Side-chain replacements in a minibinder against a SAM-dependent DNA methyltransferase

The target was a SAM-dependent DNA methyltransferase from Pseudomonadota.

Target sequence: MSQSELSNLIWSVADLLRGDYRQSEYGRVILAFTVLRRLDCVLAPTKSAVLEVKDKMAAQDLNPDAFMRRASGTSFYNGSTLDLGRIIGDQDNIGSNLLAYIDAFSPEVRDICLRYFSSP

Starting binder sequence: SDEFDEIYRPSAELDREALAEPGVDPSKVYVNVLRDLLAGLKNGKVFLSVMGTLTPEGRDRIDAAIARLERMLAAQ

Structure prediction before any mutation:
Amino acid sequence: MSQSELSNLIWSVADLLRGDYRQSEYGRVILAFTVLRRLDCVLAPTKSAVLEVKDKMAAQDLNPDAFMRRASGTSFYNGSTLDLGRIIGDQDNIGSNLLAYIDAFSPEVRDICLRYFSSP
Amino acid sequence: SDEFDEIYRPSAELDREALAEPGVDPSKVYVNVLRDLLAGLKNGKVFLSVMGTLTPEGRDRIDAAIARLERMLAAQ
């Protein structure tokens, strides 16, 4: 299987899920969690380095954004000590912890997620 | 524009990067994506249950989607 064929297959799974849930009352939440889980897992390998540089820059009262992006090794980051497993496991605080987790994404991802979870 | 495409974009970029790594096994990337999507469905089900917004019809639809992804994963 070529990389092009695999990329197309991955997108077809995303499209299938979108088609199943696009017009359902809970579909937005379910689709968002599939994306959040994927992002959480990919960010995990560098997460401790990101948090370390965040703390270092905060101690110097400096804007940590560029340093956190570099530490993450991706075009985005999450600066929360939470992960999705902890959020789901702390059921008494699930809503507030999820919001705090989303708010800790780098601005572009945070803004997308906040718009997606804001409902009328 | 389609809000799903916008929220999915960061994940899609990661998939492209993973596939571009030298020596990567493309089927392993696909399996990892499927596992992550499946875990996400399960996490969303727990969230909706805790928030008290999951109807019996909604649960059945989520369970069907979970079963579909599990079949896709088992076929690997």

All structures and binding effects described here were predicted by computation, and none was measured.

1. G44I, in the binder's second helix, ranked far lower than the starting design. The glycine had lightly touched target I30 and F33, and with isoleucine the binder could no longer be placed reliably. The helix probably lay too close to the target here to admit a branched side chain. The starting design remained the current lead.

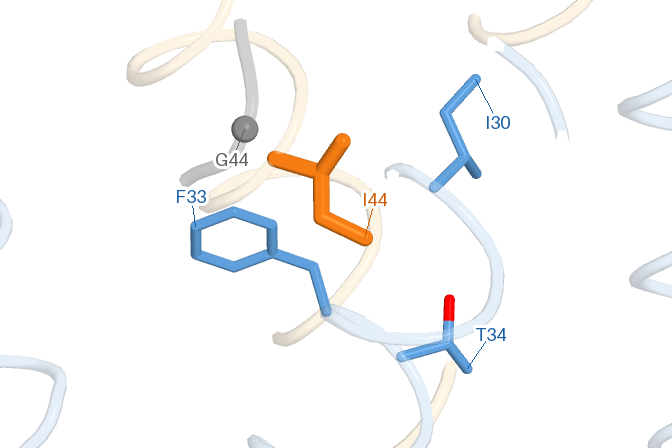
G44I beside target I30, F33 and T34, with the old side chain in gray, the new one in orange and target residues in blue. Here and below, any dashes link polar atoms that lie close in one sampled model; the discussion ignores those that don't recur across predictions.

2. F47V, also in the second helix, was predicted to diminish binding greatly. Phenylalanine had rested against a hydrophobic cluster of target V29, F33, I94 and L98, whereas valine reached only F33 and I94. The smaller side chain apparently left part of this pocket unfilled, and F47 was retained.

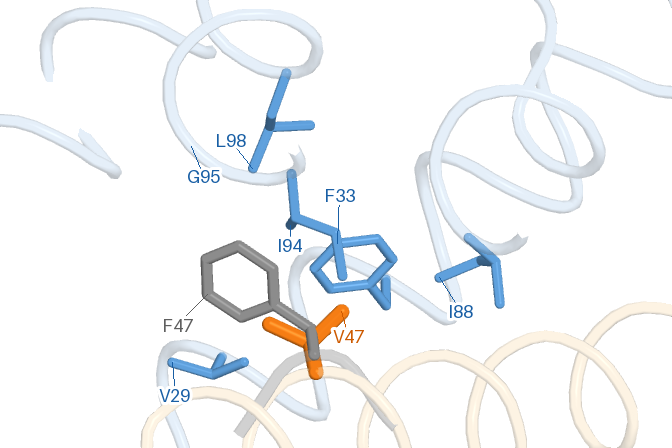
F47V among target V29, F33, I88, I94 and L98.

3. D5E+F47Y ranked about level with the current lead and was not adopted. In the first helix, glutamate lay more fully against target W11 than aspartate had, while tyrosine kept the phenylalanine's contacts with target V29, F33, I94 and L98. The pocket thus seemed to accept another aromatic ring, although the replacements could have offset each other.

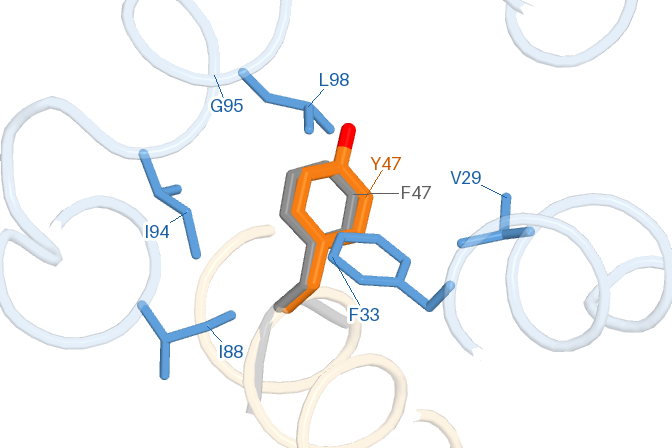
F47Y among target V29, F33, I88, I94 and L98.

4. With A20K in the first helix, the design ranked lower and was set aside. Neither alanine nor lysine made a lasting contact with the target, so the contacts did not explain the decline.

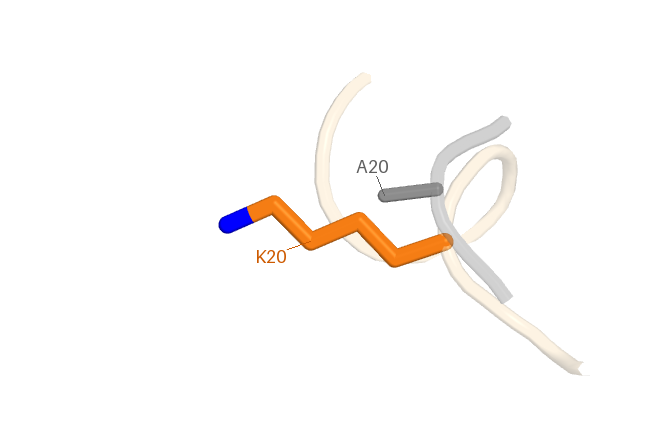
A20K, with the old binder laid onto the new pose and no target residue near enough to draw.

5. D2S, at the start of the first helix, was predicted to diminish binding and was dropped. Neither residue engaged the target consistently. A negative charge can stabilize the amino-terminal end of a helix, which offered one possible, indirect reason to prefer aspartate.

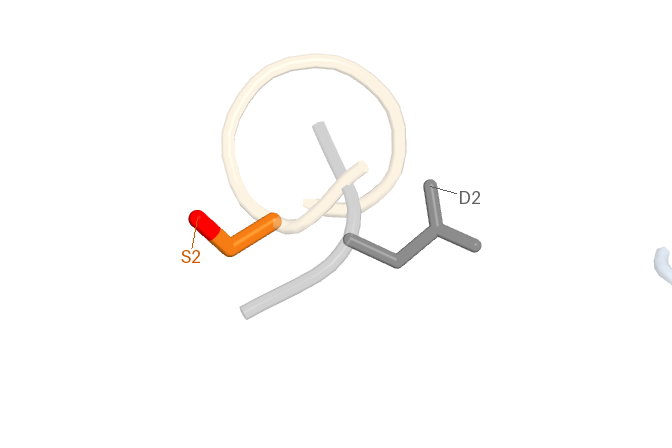
D2S, with the old binder superimposed on the new pose and no target residue within drawing distance.

6. L37A+V50K, both in the second helix, ranked far higher and became the current lead. Leucine had pressed against target T34, whereas alanine only grazed V13, L17 and T34. Valine had contacted target Q91 and I94; lysine kept Q91 and formed a salt bridge with D92. Elsewhere, binder Y8 gained a hydrogen bond to the backbone of target I10, and binder R9 and P26 met target W11 and M1, respectively, while binder E6 lost target I112. The new charge pair, relief of crowding at position 37, or both could have produced the gain, since neither replacement was tested alone.

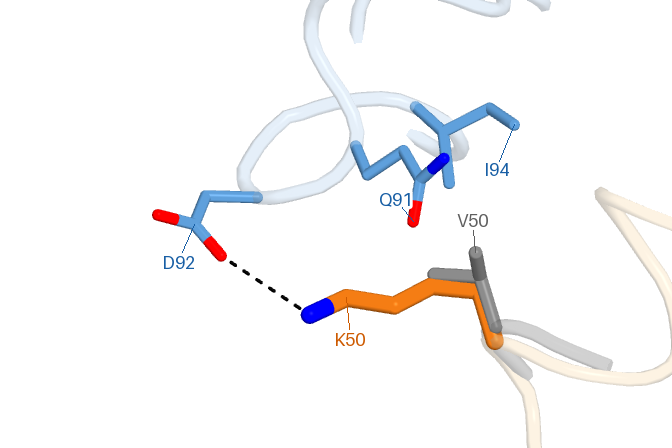
V50K beside target Q91, D92 and I94.

7. Y8I+R68Y was predicted to diminish binding sharply and was not kept. In the first helix, isoleucine preserved the tyrosine's contacts with target W11, A14 and V35, but lost both packing and the backbone hydrogen bond at I10. In the third helix, tyrosine stayed against target L16 but lacked the arginine's salt bridge with D20. Each replacement removed a polar interaction, and their shares of the loss could not be separated.

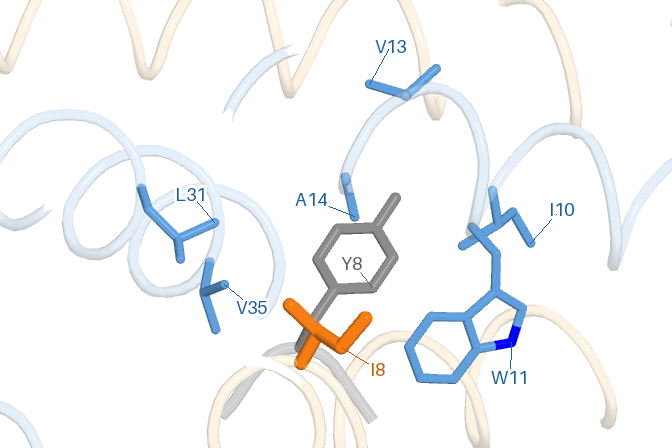
Y8I among target I10, W11, A14 and V35.

8. R68L on its own ranked far lower than the current lead, which stood. Arginine had lain along target L16 and paired with D20, whereas leucine held neither. Binder Y8 also lost its hydrogen bond to target I10. The site appeared to suit a long side chain combining a nonpolar stem with a positive tip.

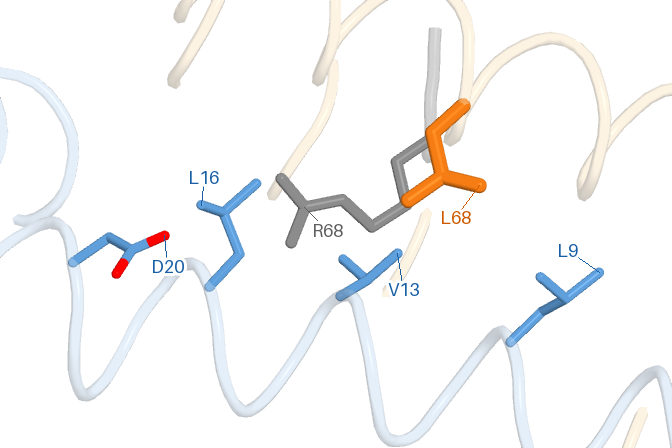
R68L near target L9, V13, L16 and D20.

9. N32P, in the second helix, left predicted binding essentially unchanged and was not carried forward. Both residues only brushed target R38. Other contacts were traded: binder N43 gained a hydrogen bond to target R37, for example, while binder L14 lost target V42. Proline often disrupts helices, but may have been tolerated because it lay early in this one.

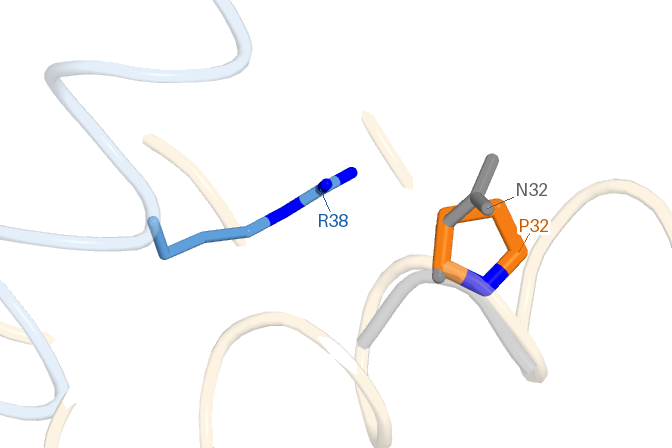
N32P beside target R38.

10. The first-helix pair D5E+L19Q ranked lower and was discarded. Glutamate kept the contact with target W11 but not the salt bridge that aspartate made with target R18 in the current lead. Glutamine gave up the leucine's packing against target Q3 and L6, and binder Y8 lost its hydrogen bond to target I10 along with contacts at W11 and A14. Either replacement could have been responsible, as D5E had previously appeared only with another partner and in another background.

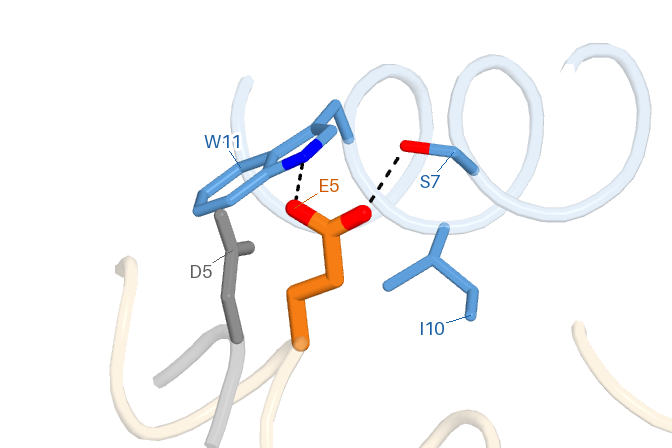
D5E near target S7, I10 and W11, with the old binder laid onto the new pose.

11. A37G+F47N was predicted to diminish binding severely, leaving the current lead in place. Glycine skimmed target L31 and T34, where alanine had skimmed V13, L17 and T34. The binder took a different pose, with asparagine against target W11 and out of the hydrophobic pocket that F47 had occupied. A small polar residue plausibly could not anchor there, though glycine may also have destabilized the second helix.

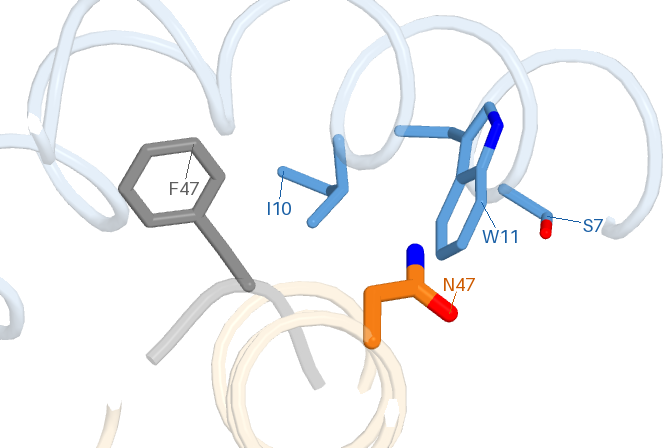
F47N with target S7, I10 and W11, the old binder being overlaid on the new pose.

12. The design carrying I7D+L41A ranked far lower and was rejected. In the first helix, isoleucine had contacted target V35, I112 and Y116, while aspartate found no stable partner. In the second, alanine touched target I30 in place of the leucine's partners, Y21 and T34. The pose shifted, and binder E3 lost its interactions with target R28, Y116 and S119. Placing a charge against a nonpolar patch and shortening a packing side chain were both plausible causes.

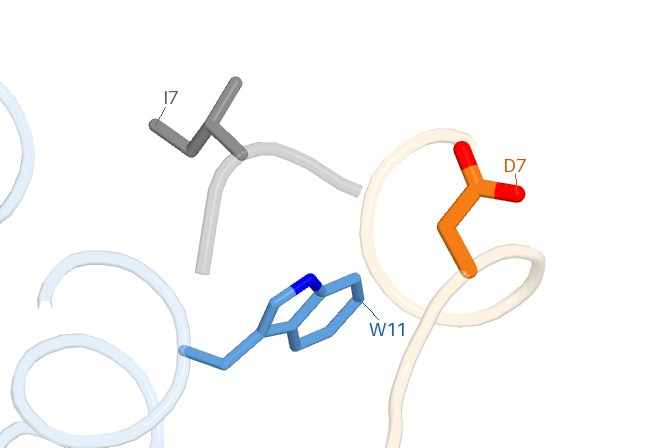
I7D and target W11, with the old binder superimposed on the new pose.

13. E6I+V29L was predicted to diminish binding and was not retained. Glutamate in the first helix had formed a salt bridge with target R115, whereas isoleucine made only glancing contact with I112 and Y116. In the second helix, the valine's packing against target L6 gave way to a faint contact between leucine and target M1. The binder also shifted. Both positions had exchanged a definite interaction for a marginal one, so neither could be singled out.

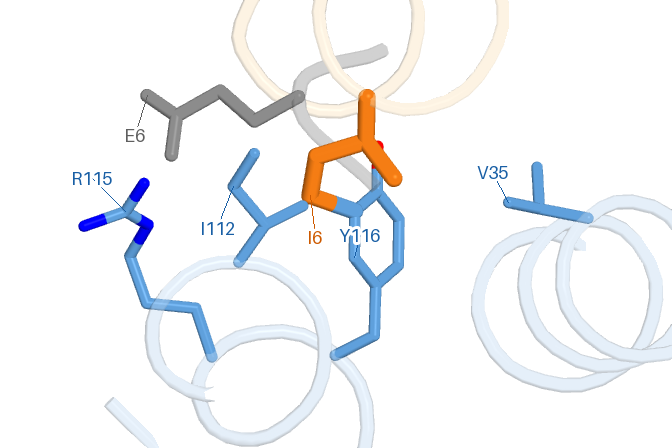
E6I near target V35, I112, R115 and Y116.

14. L19F, in the first helix, ranked far lower, and leucine was kept. Phenylalanine maintained the contacts with target Q3 and L6 and added M1 and S2, so the local contacts did not account for the result. However, the salt bridge between binder K50 and target D92 disappeared. The larger ring may have subtly disturbed the fit elsewhere in the interface.

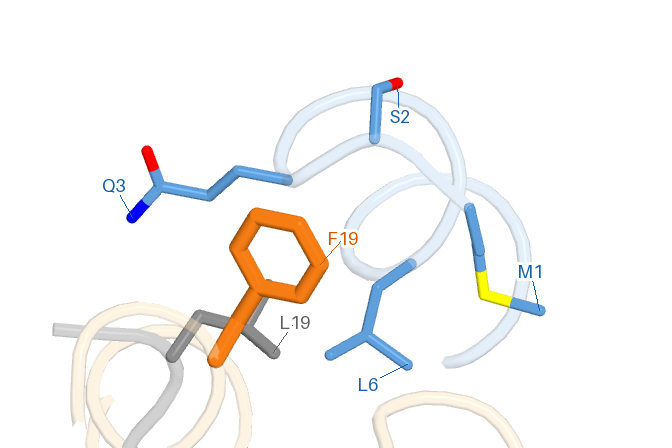
L19F beside target M1, S2, Q3 and L6.

15. R68H was predicted to diminish binding greatly and was set aside. Histidine still lay against target L16 but made no salt bridge with D20, and several contacts of the binder's first helix were rearranged. Histidine is shorter than arginine and mostly uncharged at neutral pH. Tyrosine, leucine and histidine had now all lost the same charge pair, suggesting that contact with target L16 alone was insufficient in this pose.

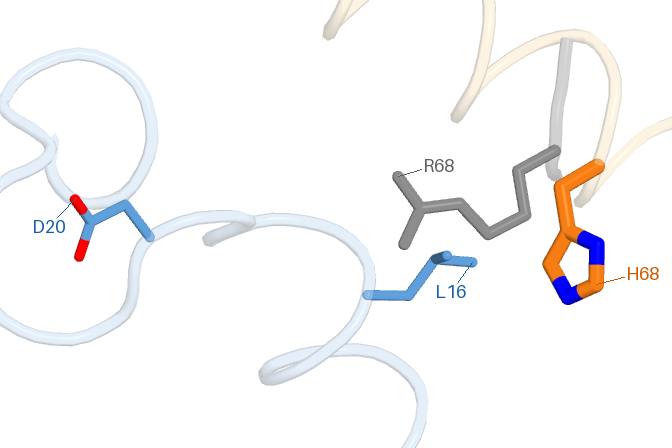
R68H beside target L16 and D20.

16. With D15E in the first helix, the design ranked lower than the current lead and was dropped. Glutamate preserved the salt bridge with target R38 but lost the aspartate's contact with I10, and binder F4 and I7 both parted from target V35. Because the charge was unchanged, fit against the neighboring nonpolar surface seemed the likelier explanation.

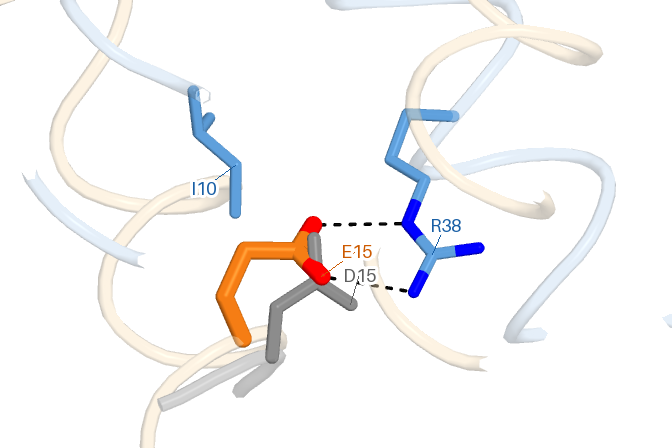
D15E with target I10 and R38.

17. D2Q ranked lower, and the current lead was unchanged. Neither side chain had a persistent target partner, although binder F47 lost target L98 and binder I62 lost target Y21. Local contacts gave no explanation. Like serine in step 5, glutamine removed a negative charge, consistent with a role for aspartate in helix stability or longer-range attraction.

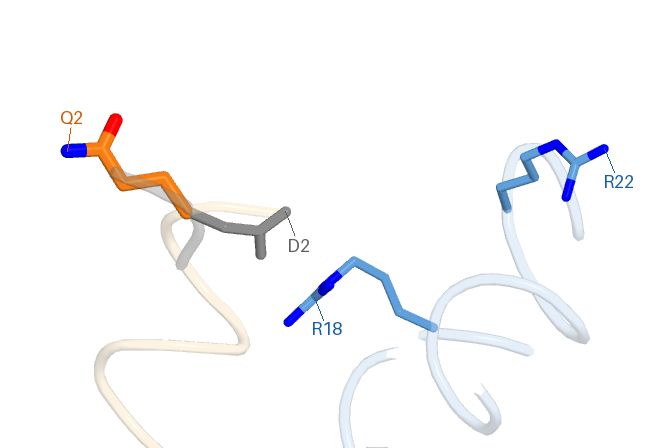
D2Q with target R18 and R22.

18. L14W, in the first helix, was predicted to diminish binding by a wide margin and was not adopted. Leucine had fitted against target V42, T74 and F76; tryptophan kept V42 and T74 but lost F76. Binder R61 also lost its hydrogen bond to the backbone of target D20. The indole ring was perhaps too bulky to settle where leucine had.

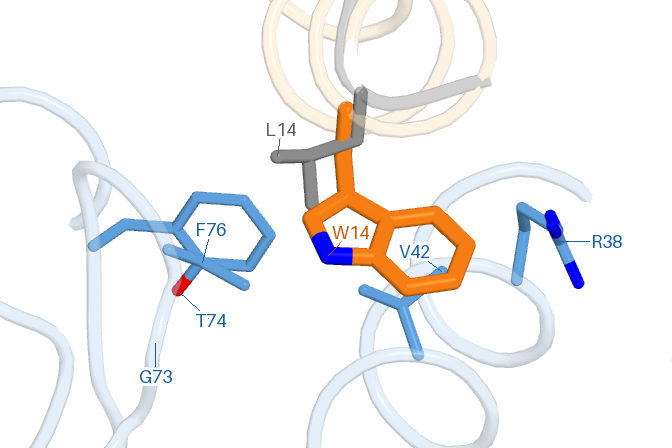
L14W near target R38, V42, T74 and F76.

19. D15Y was predicted to boost binding, and this design became the current lead. Aspartate had contacted target I10 and formed a salt bridge with R38, whereas tyrosine lay against I10, V35 and R38 without the charge pair. The pose shifted: binder Y8 gained target L31 and binder D36 gained a salt bridge with target R37, while binder E3 and F4 lost some packing. Together with step 16, this suggested that covering the nonpolar surface mattered more here than carrying a negative charge.

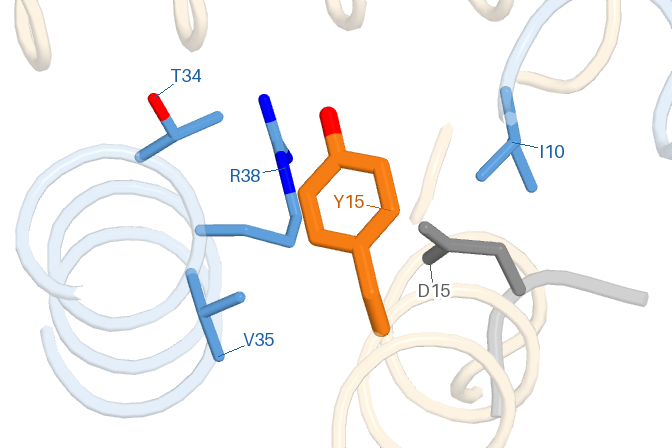
D15Y among target I10, T34, V35 and R38, with the old binder laid onto the new pose.

The best design overall was D15Y+L37A+V50K, which ranked far higher than the start and had a confidently predicted interface.

Final binder sequence: SDEFDEIYRPSAELYREALAEPGVDPSKVYVNVLRDALAGLKNGKVFLSKMGTLTPEGRDRIDAAIARLERMLAAQ

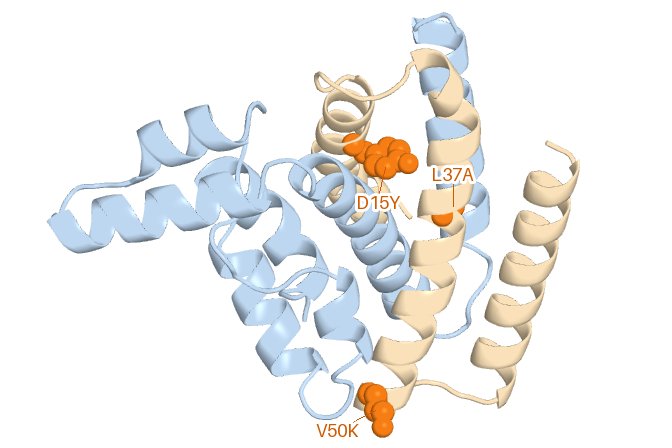
The whole final complex, with the target in pale blue, the binder in pale orange and the side chains that differ from the start as orange spheres.

The predictions favored a binder whose second helix was anchored by an aromatic residue at position 47. In the final complex, F47 sat among target V29, F33, I94, L98 and F117. Tyrosine appeared tolerable there, whereas designs with valine or asparagine ranked far lower. The same helix was best served by glycine rather than isoleucine at position 44, and by the combination of a small A37 with a positive K50 facing target D92. Binder D36 paired with target R37 and R38, and binder L41 covered target L17 and I30, although neither contribution was tested in isolation.

Along the first helix, the predictions favored tyrosine at position 15 against target I10, V35 and R38, and leucine over the larger aromatic residues tried at positions 14 and 19. Support for a nonpolar I7 and an aromatic Y8 came only from paired replacements. Some partners changed with the final pose: binder L14 now met target L39, V109 and I112, and binder L19 met target I10. In the third helix, arginine was preferred at position 68 over every alternative tried, although the final model showed it against target L16 without the earlier salt bridge to D20.

The predictions therefore argued against crowding binder position 44, shrinking position 47, enlarging positions 14 and 19, or replacing R68. They also favored keeping binder D2 and A20, even though neither held a lasting target contact. Side chains matched in size to the target's hydrophobic patches, with complementary charges alongside, gave the best predicted binding; simply touching more of the target did not ensure a higher rank.